Q: The target is a carrier domain-containing protein from an unclassified Mesorhizobium.

Its sequence is: MDTLDLLRSALLEECGVEPNTVASSTHLLNDLDIDSLDLLRASYRIERTCGVKLPVQQWIALEYGDAAVEKSPFLVEEVCRYIEGVMNEPPGEKKFGVLGKD

The starting minibinder is: PPPRRRRLRNYESPEEYRRDSLERAKRFVPEVADDPDALEDLYAIFDEAVRAAPGDPDLPEFRRRLARLIERARAQ

The predicted pose of the binder on its target:
Amino acid sequence: MDTLDLLRSALLEECGVEPNTVASSTHLLNDLDIDSLDLLRASYRIERTCGVKLPVQQWIALEYGDAAVEKSPFLVEEVCRYIEGVMNEPPGEKKFGVLGKD
Amino acid sequence: PPPRRRRLRNYESPEEYRRDSLERAKRFVPEVADDPDALEDLYAIFDEAVRAAPGDPDLPEFRRRLARLIERARAQ
């Protein structure tokens, strides 16, 4: 299953979004009539499915903060790029300090 | 499975939206009750909601419940 289809499935199941309305150029918050709670629910389904935790709180802070006029973290292509980037990282590089949480 | 939220344009007032949001969030809590990171994400959403609607007494109450749930989940 490719990453776009994974995202579409989470949005359908948690938010009721029709998969055909979700394309690479789609903005998750502006284009889909969903709120932060909907997005959080979808993000936790994605985490359960592929093991990638989405930093939605950080993305919200960027989107609604004082700065950022660059690419929105809520563009579907950016979300997919993030997920694929995490899935392709060597496991040891990204989680120093996590050993004490188990 | 929980039903979808009503479309944003179909809410008659900000108060109705907040009540529905609380109800949706309460249904989500059992799904993530043993996941303190997920509960903290939910807490952050309602922390912002409290600031945006300071006269709504139900939002701080739910935020306090989330804080207790986070403590319990992290103690496991």

A: Every structure and every change in binding described here is a prediction, with no measurement behind it.

Q: What does A38L, in the binder's third helix, do?

A: Predicted binding stays about the same. Alanine only grazes the target's L40 and Y44, whereas leucine rests against both. The pose shifts, and binder R6 gains salt bridges to target D35 and D38, yet there is no net benefit. The starting design remains the template.

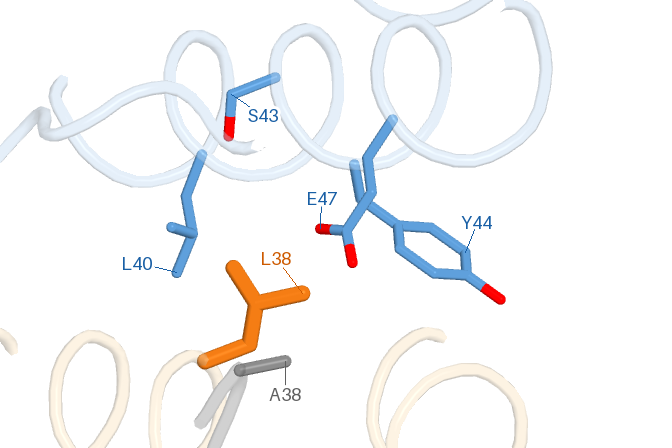
A38L beside target L40, S43, Y44 and E47, with the old side chain gray, the new one orange and target residues blue. These views use one predicted model apiece and draw its polar contacts as dashes; the discussion ignores those that don't recur across predictions.

Q: And F28V, in the second helix?

A: This variant is a far poorer predicted binder. Phenylalanine lies across target L40, R41 and Y44, while valine reaches only the latter two. The pose moves, and binder L42 also loses L40, suggesting that the large ring helps seat the binder. F28 stays.

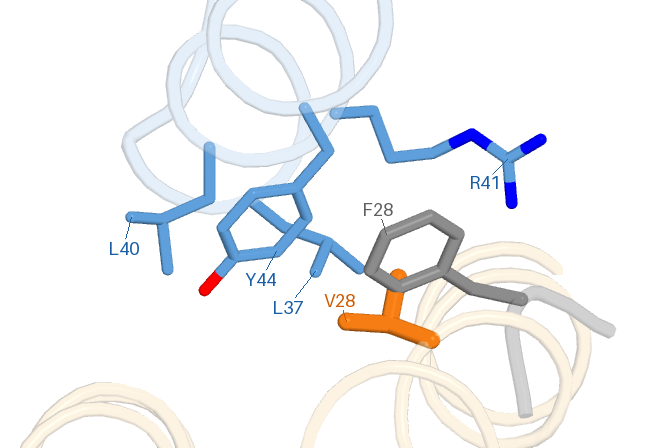
F28V with target L37, L40, R41 and Y44.

Q: What about R4M in the opening loop, with A25G and E31R in the second helix?

A: The modelled interaction gets stronger, and this becomes the template. Binder E31 pairs with target R41 but sits near the acidic E14. Arginine instead forms a salt bridge with E14 and a backbone hydrogen bond to target Y44, though it lies near the positive R41 and R45. Binder M4 adds packing and a backbone hydrogen bond to target S36, where R4 has no lasting contact. Position 25 still just brushes target L37. No single replacement can take the credit.

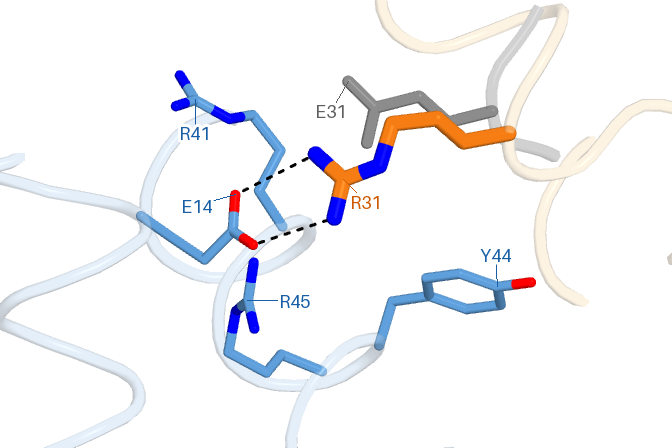
E31R with target E14, R41, Y44 and R45.

Q: How do R9K, R24S and D35Y fare together?

A: They make a much poorer predicted binder and are dropped. Tyrosine in the binder's loop replaces a repulsion from target E47 with a hydrogen bond and leans on Y44. However, serine gives up R24's salt bridges to target D35 and D38, and K9 loses a faint contact with target D33. The loss at position 24 may matter, but it is not isolated.

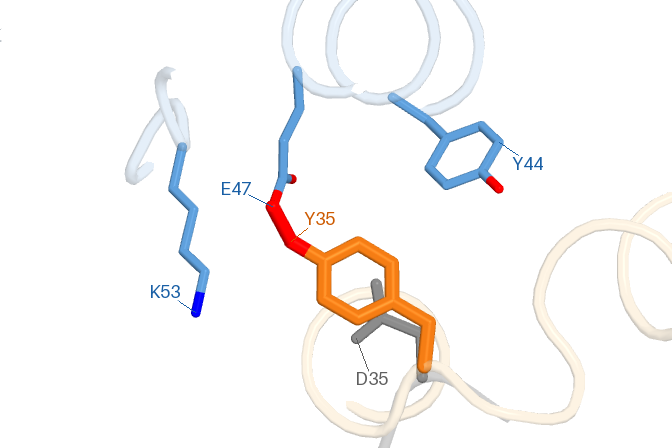
Binder D35Y with target Y44, E47 and K53.

Q: What happens with A38Q?

A: The modelled interaction is essentially unchanged. Where alanine skims target L40, glutamine meets Y44 and hydrogen bonds to E47. Taking polar groups out of water may offset that gain. The template keeps alanine.

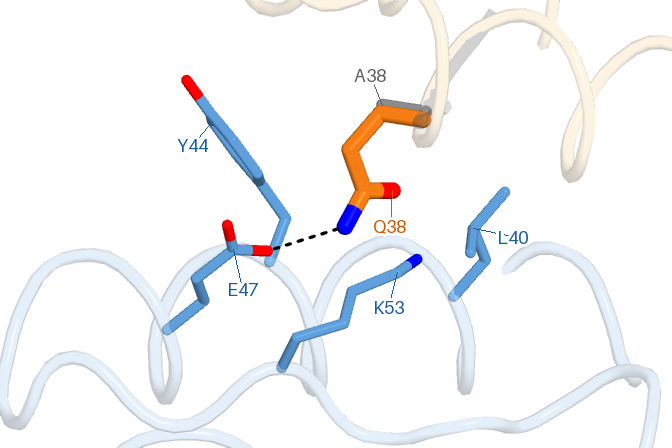
A38Q with target L40, Y44, E47 and K53.

Q: And R24V, R31E and F46L, across the second and third helices?

A: The variant is predicted to bind far worse and is discarded. It removes arginines that pair with target D35, D38 and E14, plus a ring lightly touching L37. Poorer charge matching is plausible, but no reliable pose emerges, so the new contacts are unknown.

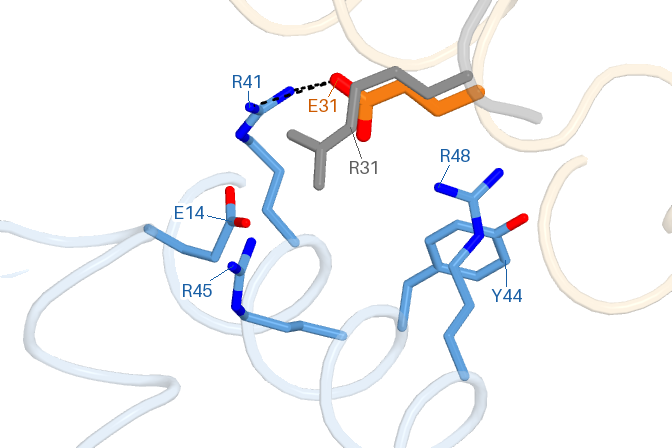
R31E with target E14, R41, Y44, R45 and R48.

Q: What does I45L do in the third helix?

A: It leaves predicted binding about level, so I45 stays. Both side chains nestle against target S36, L37 and L40. This patch appears to accept either branching pattern in an aliphatic residue of this size.

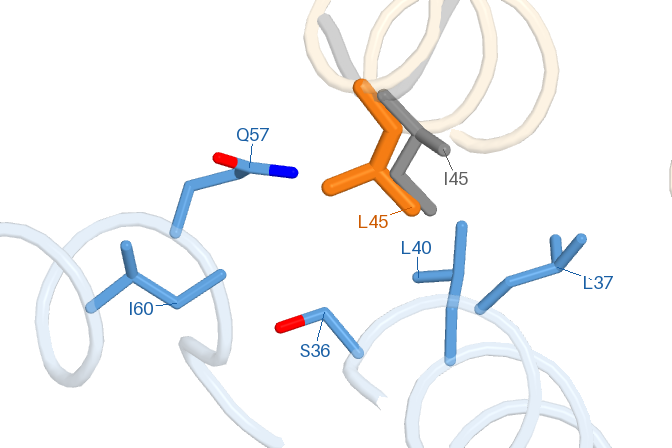
I45L with target S36, L37, L40, Q57 and I60.

Q: What about R24Q alone?

A: There is no appreciable change in predicted binding. Glutamine trades the salt bridges to target D35 and D38 for a hydrogen bond to R41, whose charge opposes having another arginine nearby. Binder R7 meanwhile pairs with D38, which may compensate. R24 remains in the template, although it is replaceable here.

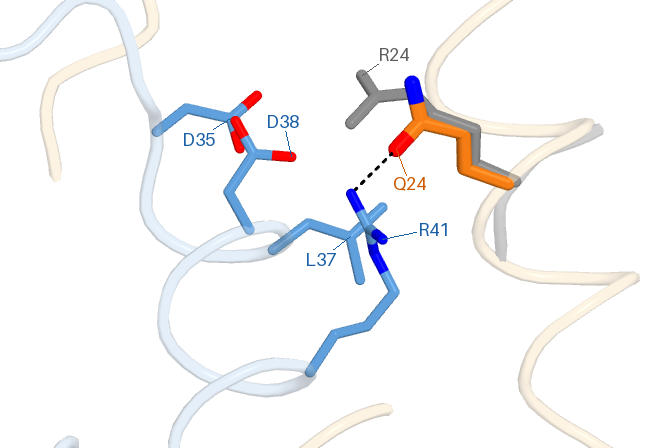
R24Q with target D35, L37, D38 and R41.

Q: And R6N, in the first helix?

A: The variant is predicted to bind about as well and is not adopted. Arginine lies against target D35, while asparagine only brushes D33 and I34. That packing seems to contribute little in this template.

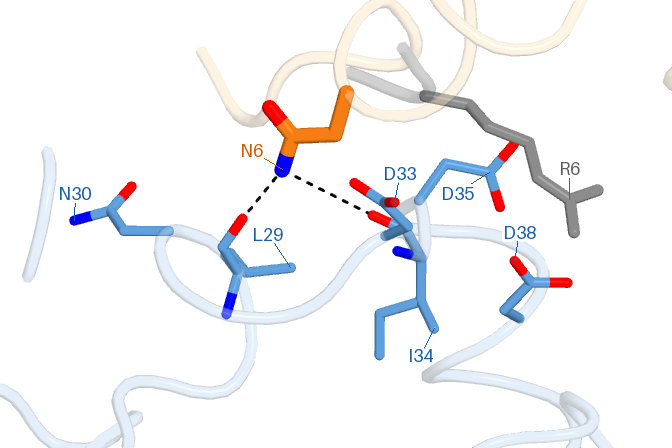
R6N with target residues including D33, I34 and D35.

Q: What comes of R5S, in the opening loop?

A: It is predicted to bind more tightly, and S5 joins the template. Arginine hardly reaches target D35, whereas serine sits against it and hydrogen bonds to the backbone of I34. Binder P2 also gains target Y64, and binder R7 gains I34 and D35. A short polar side chain may let this segment settle closer to the target's loop.

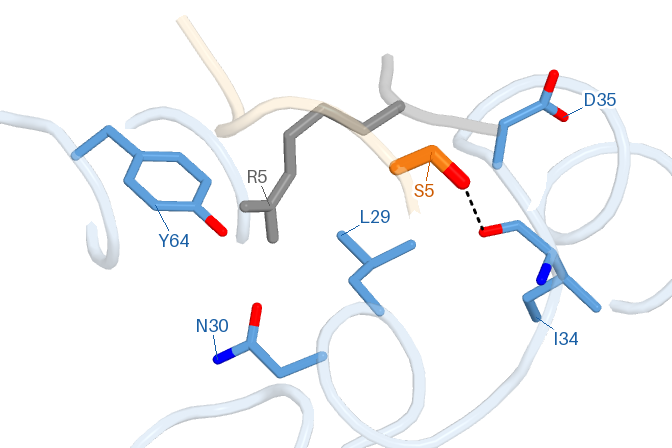
R5S with target L29, N30, I34, D35 and Y64.

Q: How does I45F fare?

A: The modelled interaction gets weaker, so isoleucine stays. The ring keeps target S36 and L37 but exchanges L40 for D35. Binder L42 and F46 also lose their contacts with L40 and L37, respectively, as though the extra bulk disturbs neighbouring packing.

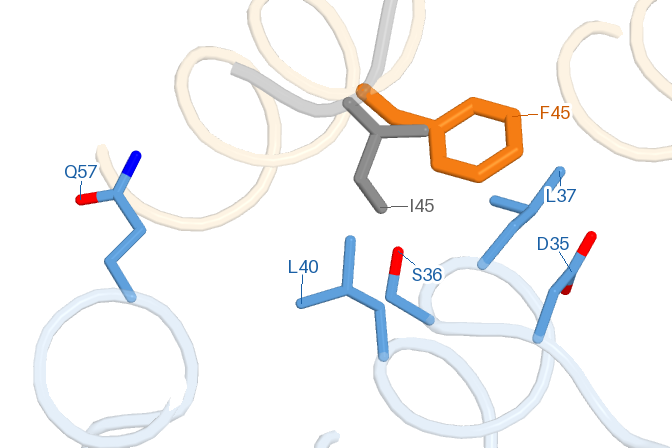
I45F with target D35, S36, L37, L40 and Q57.

Q: And I45E, at the same position?

A: This one is predicted to bind far more weakly and is set aside. Glutamate hydrogen bonds to target S36 and Q57 but abandons isoleucine's packing with L37 and L40. Those bonds probably cannot repay the cost of placing a charge on a hydrophobic patch.

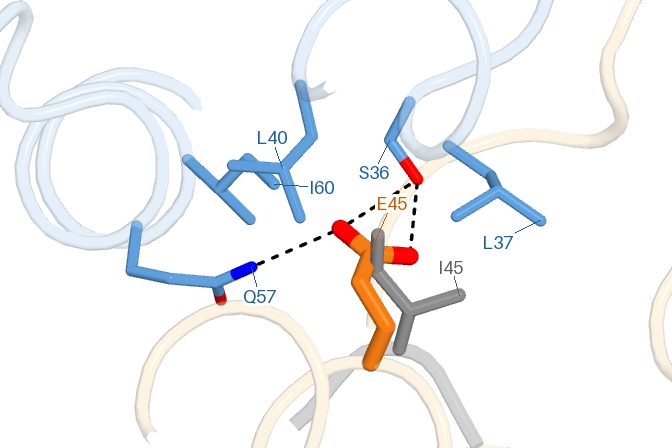
I45E with target S36, L37, L40, Q57 and I60.

Q: What does P2F do, near the binder's N terminus?

A: Predicted binding holds steady. Proline contacts target Y64, while phenylalanine lies on target D35, and binder P3 loses Y64 too. The tip seems to have alternative placements of similar value. The template retains P2.

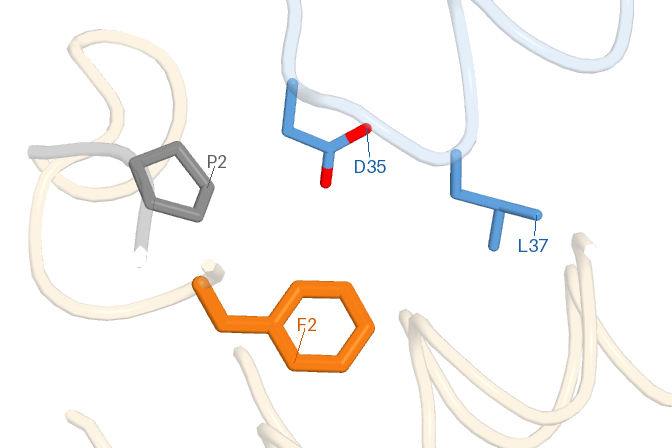
P2F with target D35 and L37, the old binder laid onto the new pose.

Q: What about G25D, in the second helix?

A: The result is a far poorer predicted binder, and glycine stays. G25 lies just within reach of target L37, so aspartate might crowd that leucine with an unwelcome charge. This is only an inference, because the variant cannot be placed with confidence.

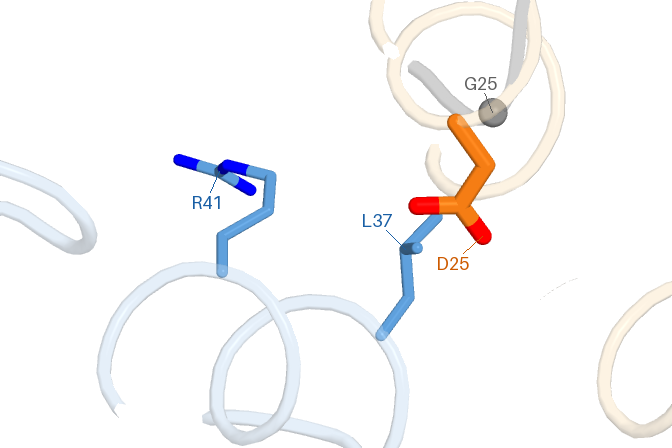
G25D with target L37 and R41, the variant laid onto the earlier design's pose.

Q: And V32I, further along that helix?

A: It is predicted to bind better and becomes the template. Both valine and isoleucine rest on target Y44, so the contacts alone do not explain the gain. The extra carbon may cover the aromatic ring more fully.

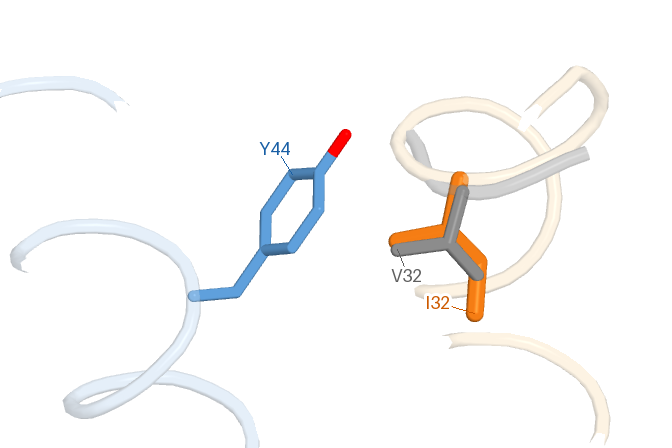
V32I with target Y44.

Q: What happens when N10P, R24Q and F28L are combined?

A: The modelled interaction gets much weaker, and none is kept. In a shifted pose, binder L28 meets target L37 and R41 but misses L40 and Y44, and Q24 lacks arginine's salt bridges. Proline may distort the first helix, where binder R6 loses hydrogen bonds to the backbone of target N30 and D31. R24Q alone is neutral in an earlier template, which points toward the other replacements or the combination.

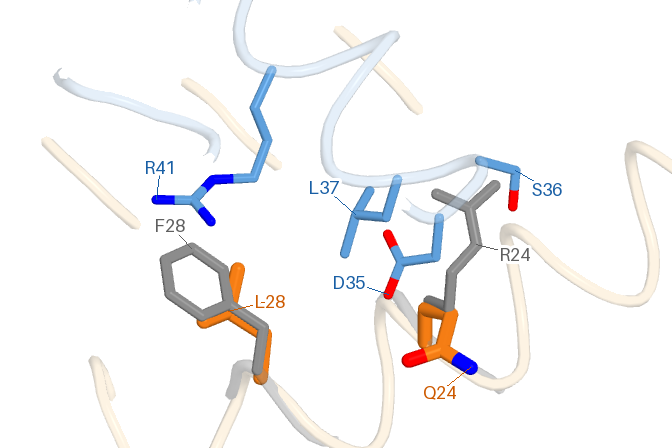
R24Q and F28L with target D35, S36, L37 and R41, the old binder laid onto the new pose.

Q: What does D34G do, in the loop before the third helix?

A: It makes no real difference to predicted binding. Neither residue holds a contact with the target, and a new salt bridge from binder R7 to target D35 brings no evident benefit. D34 stays.

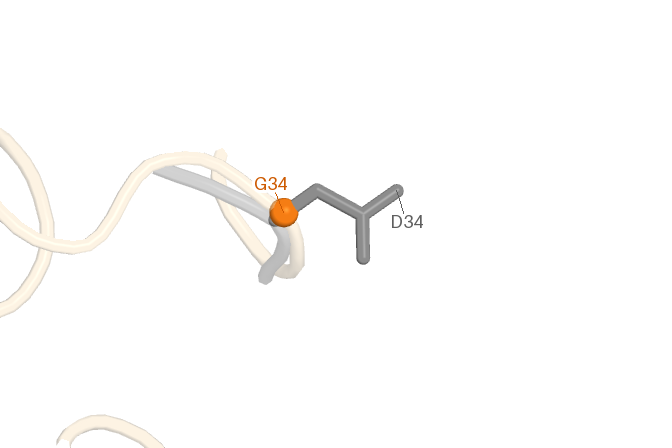
D34G, with no target residue close enough to draw.

Q: And S5V, G25M and F46Y together?

A: This variant is predicted to bind much worse and is not carried forward. Valine lacks serine's hydroxyl and loses the hydrogen bond to target I34, while binder R6 loses its hold on target N30 and D31. Methionine presses on target L37, which glycine only skims, and Y46 loses phenylalanine's faint contact there. A loosened loop or crowding at position 25 could each contribute.

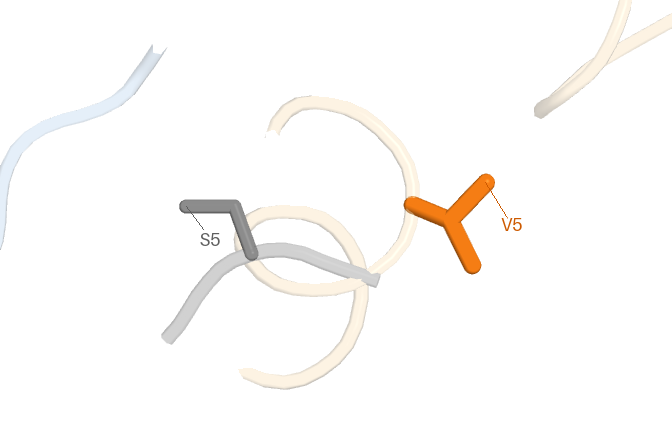
S5V, the old binder laid onto the new pose, with no target residue close enough to draw.

Q: Which design is best overall?

A: The template carrying R4M, R5S, A25G, E31R and V32I. It is a far better predicted binder than the start, with a confidently modelled interface.

Its sequence is: PPPMSRRLRNYESPEEYRRDSLERGKRFVPRIADDPDALEDLYAIFDEAVRAAPGDPDLPEFRRRLARLIERARAQ

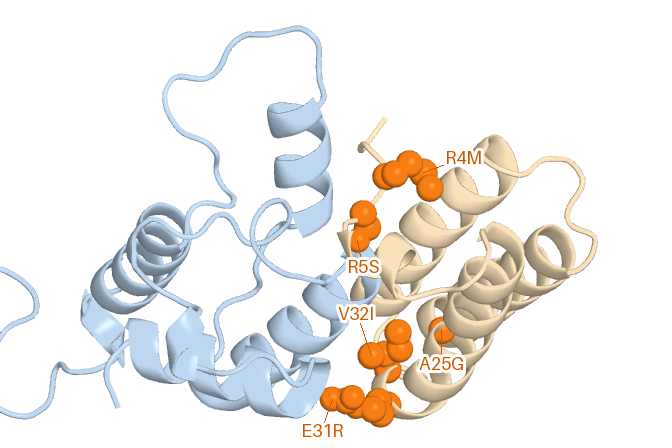
The final complex, target pale blue and binder pale orange, with side chains that differ from the start as orange spheres.

Q: What does this target want from a binder?

A: The predictions favor well-fitted hydrophobic cover over target L37, L40 and Y44. On the binder, that means phenylalanine at 28, isoleucine at 32, and isoleucine or leucine at 45, with L42 alongside. They also favor serine at binder position 5, small and able to hydrogen bond to the target's loop backbone.

Around this core, binder arginines meet the target's acidic E14, D33, D35 and D38. R31 and the tiny G25 look suitable, though they arrive together with M4, while R6 and R24 each tolerate a neutral polar replacement in the template where it is tried alone.

The predictions argue against shrinking binder F28 to valine, placing a ring or an acid at 45, or putting aspartate at 25. The replacements at 2, 34 and 38 change little, and added contacts alone do not ensure tighter predicted binding.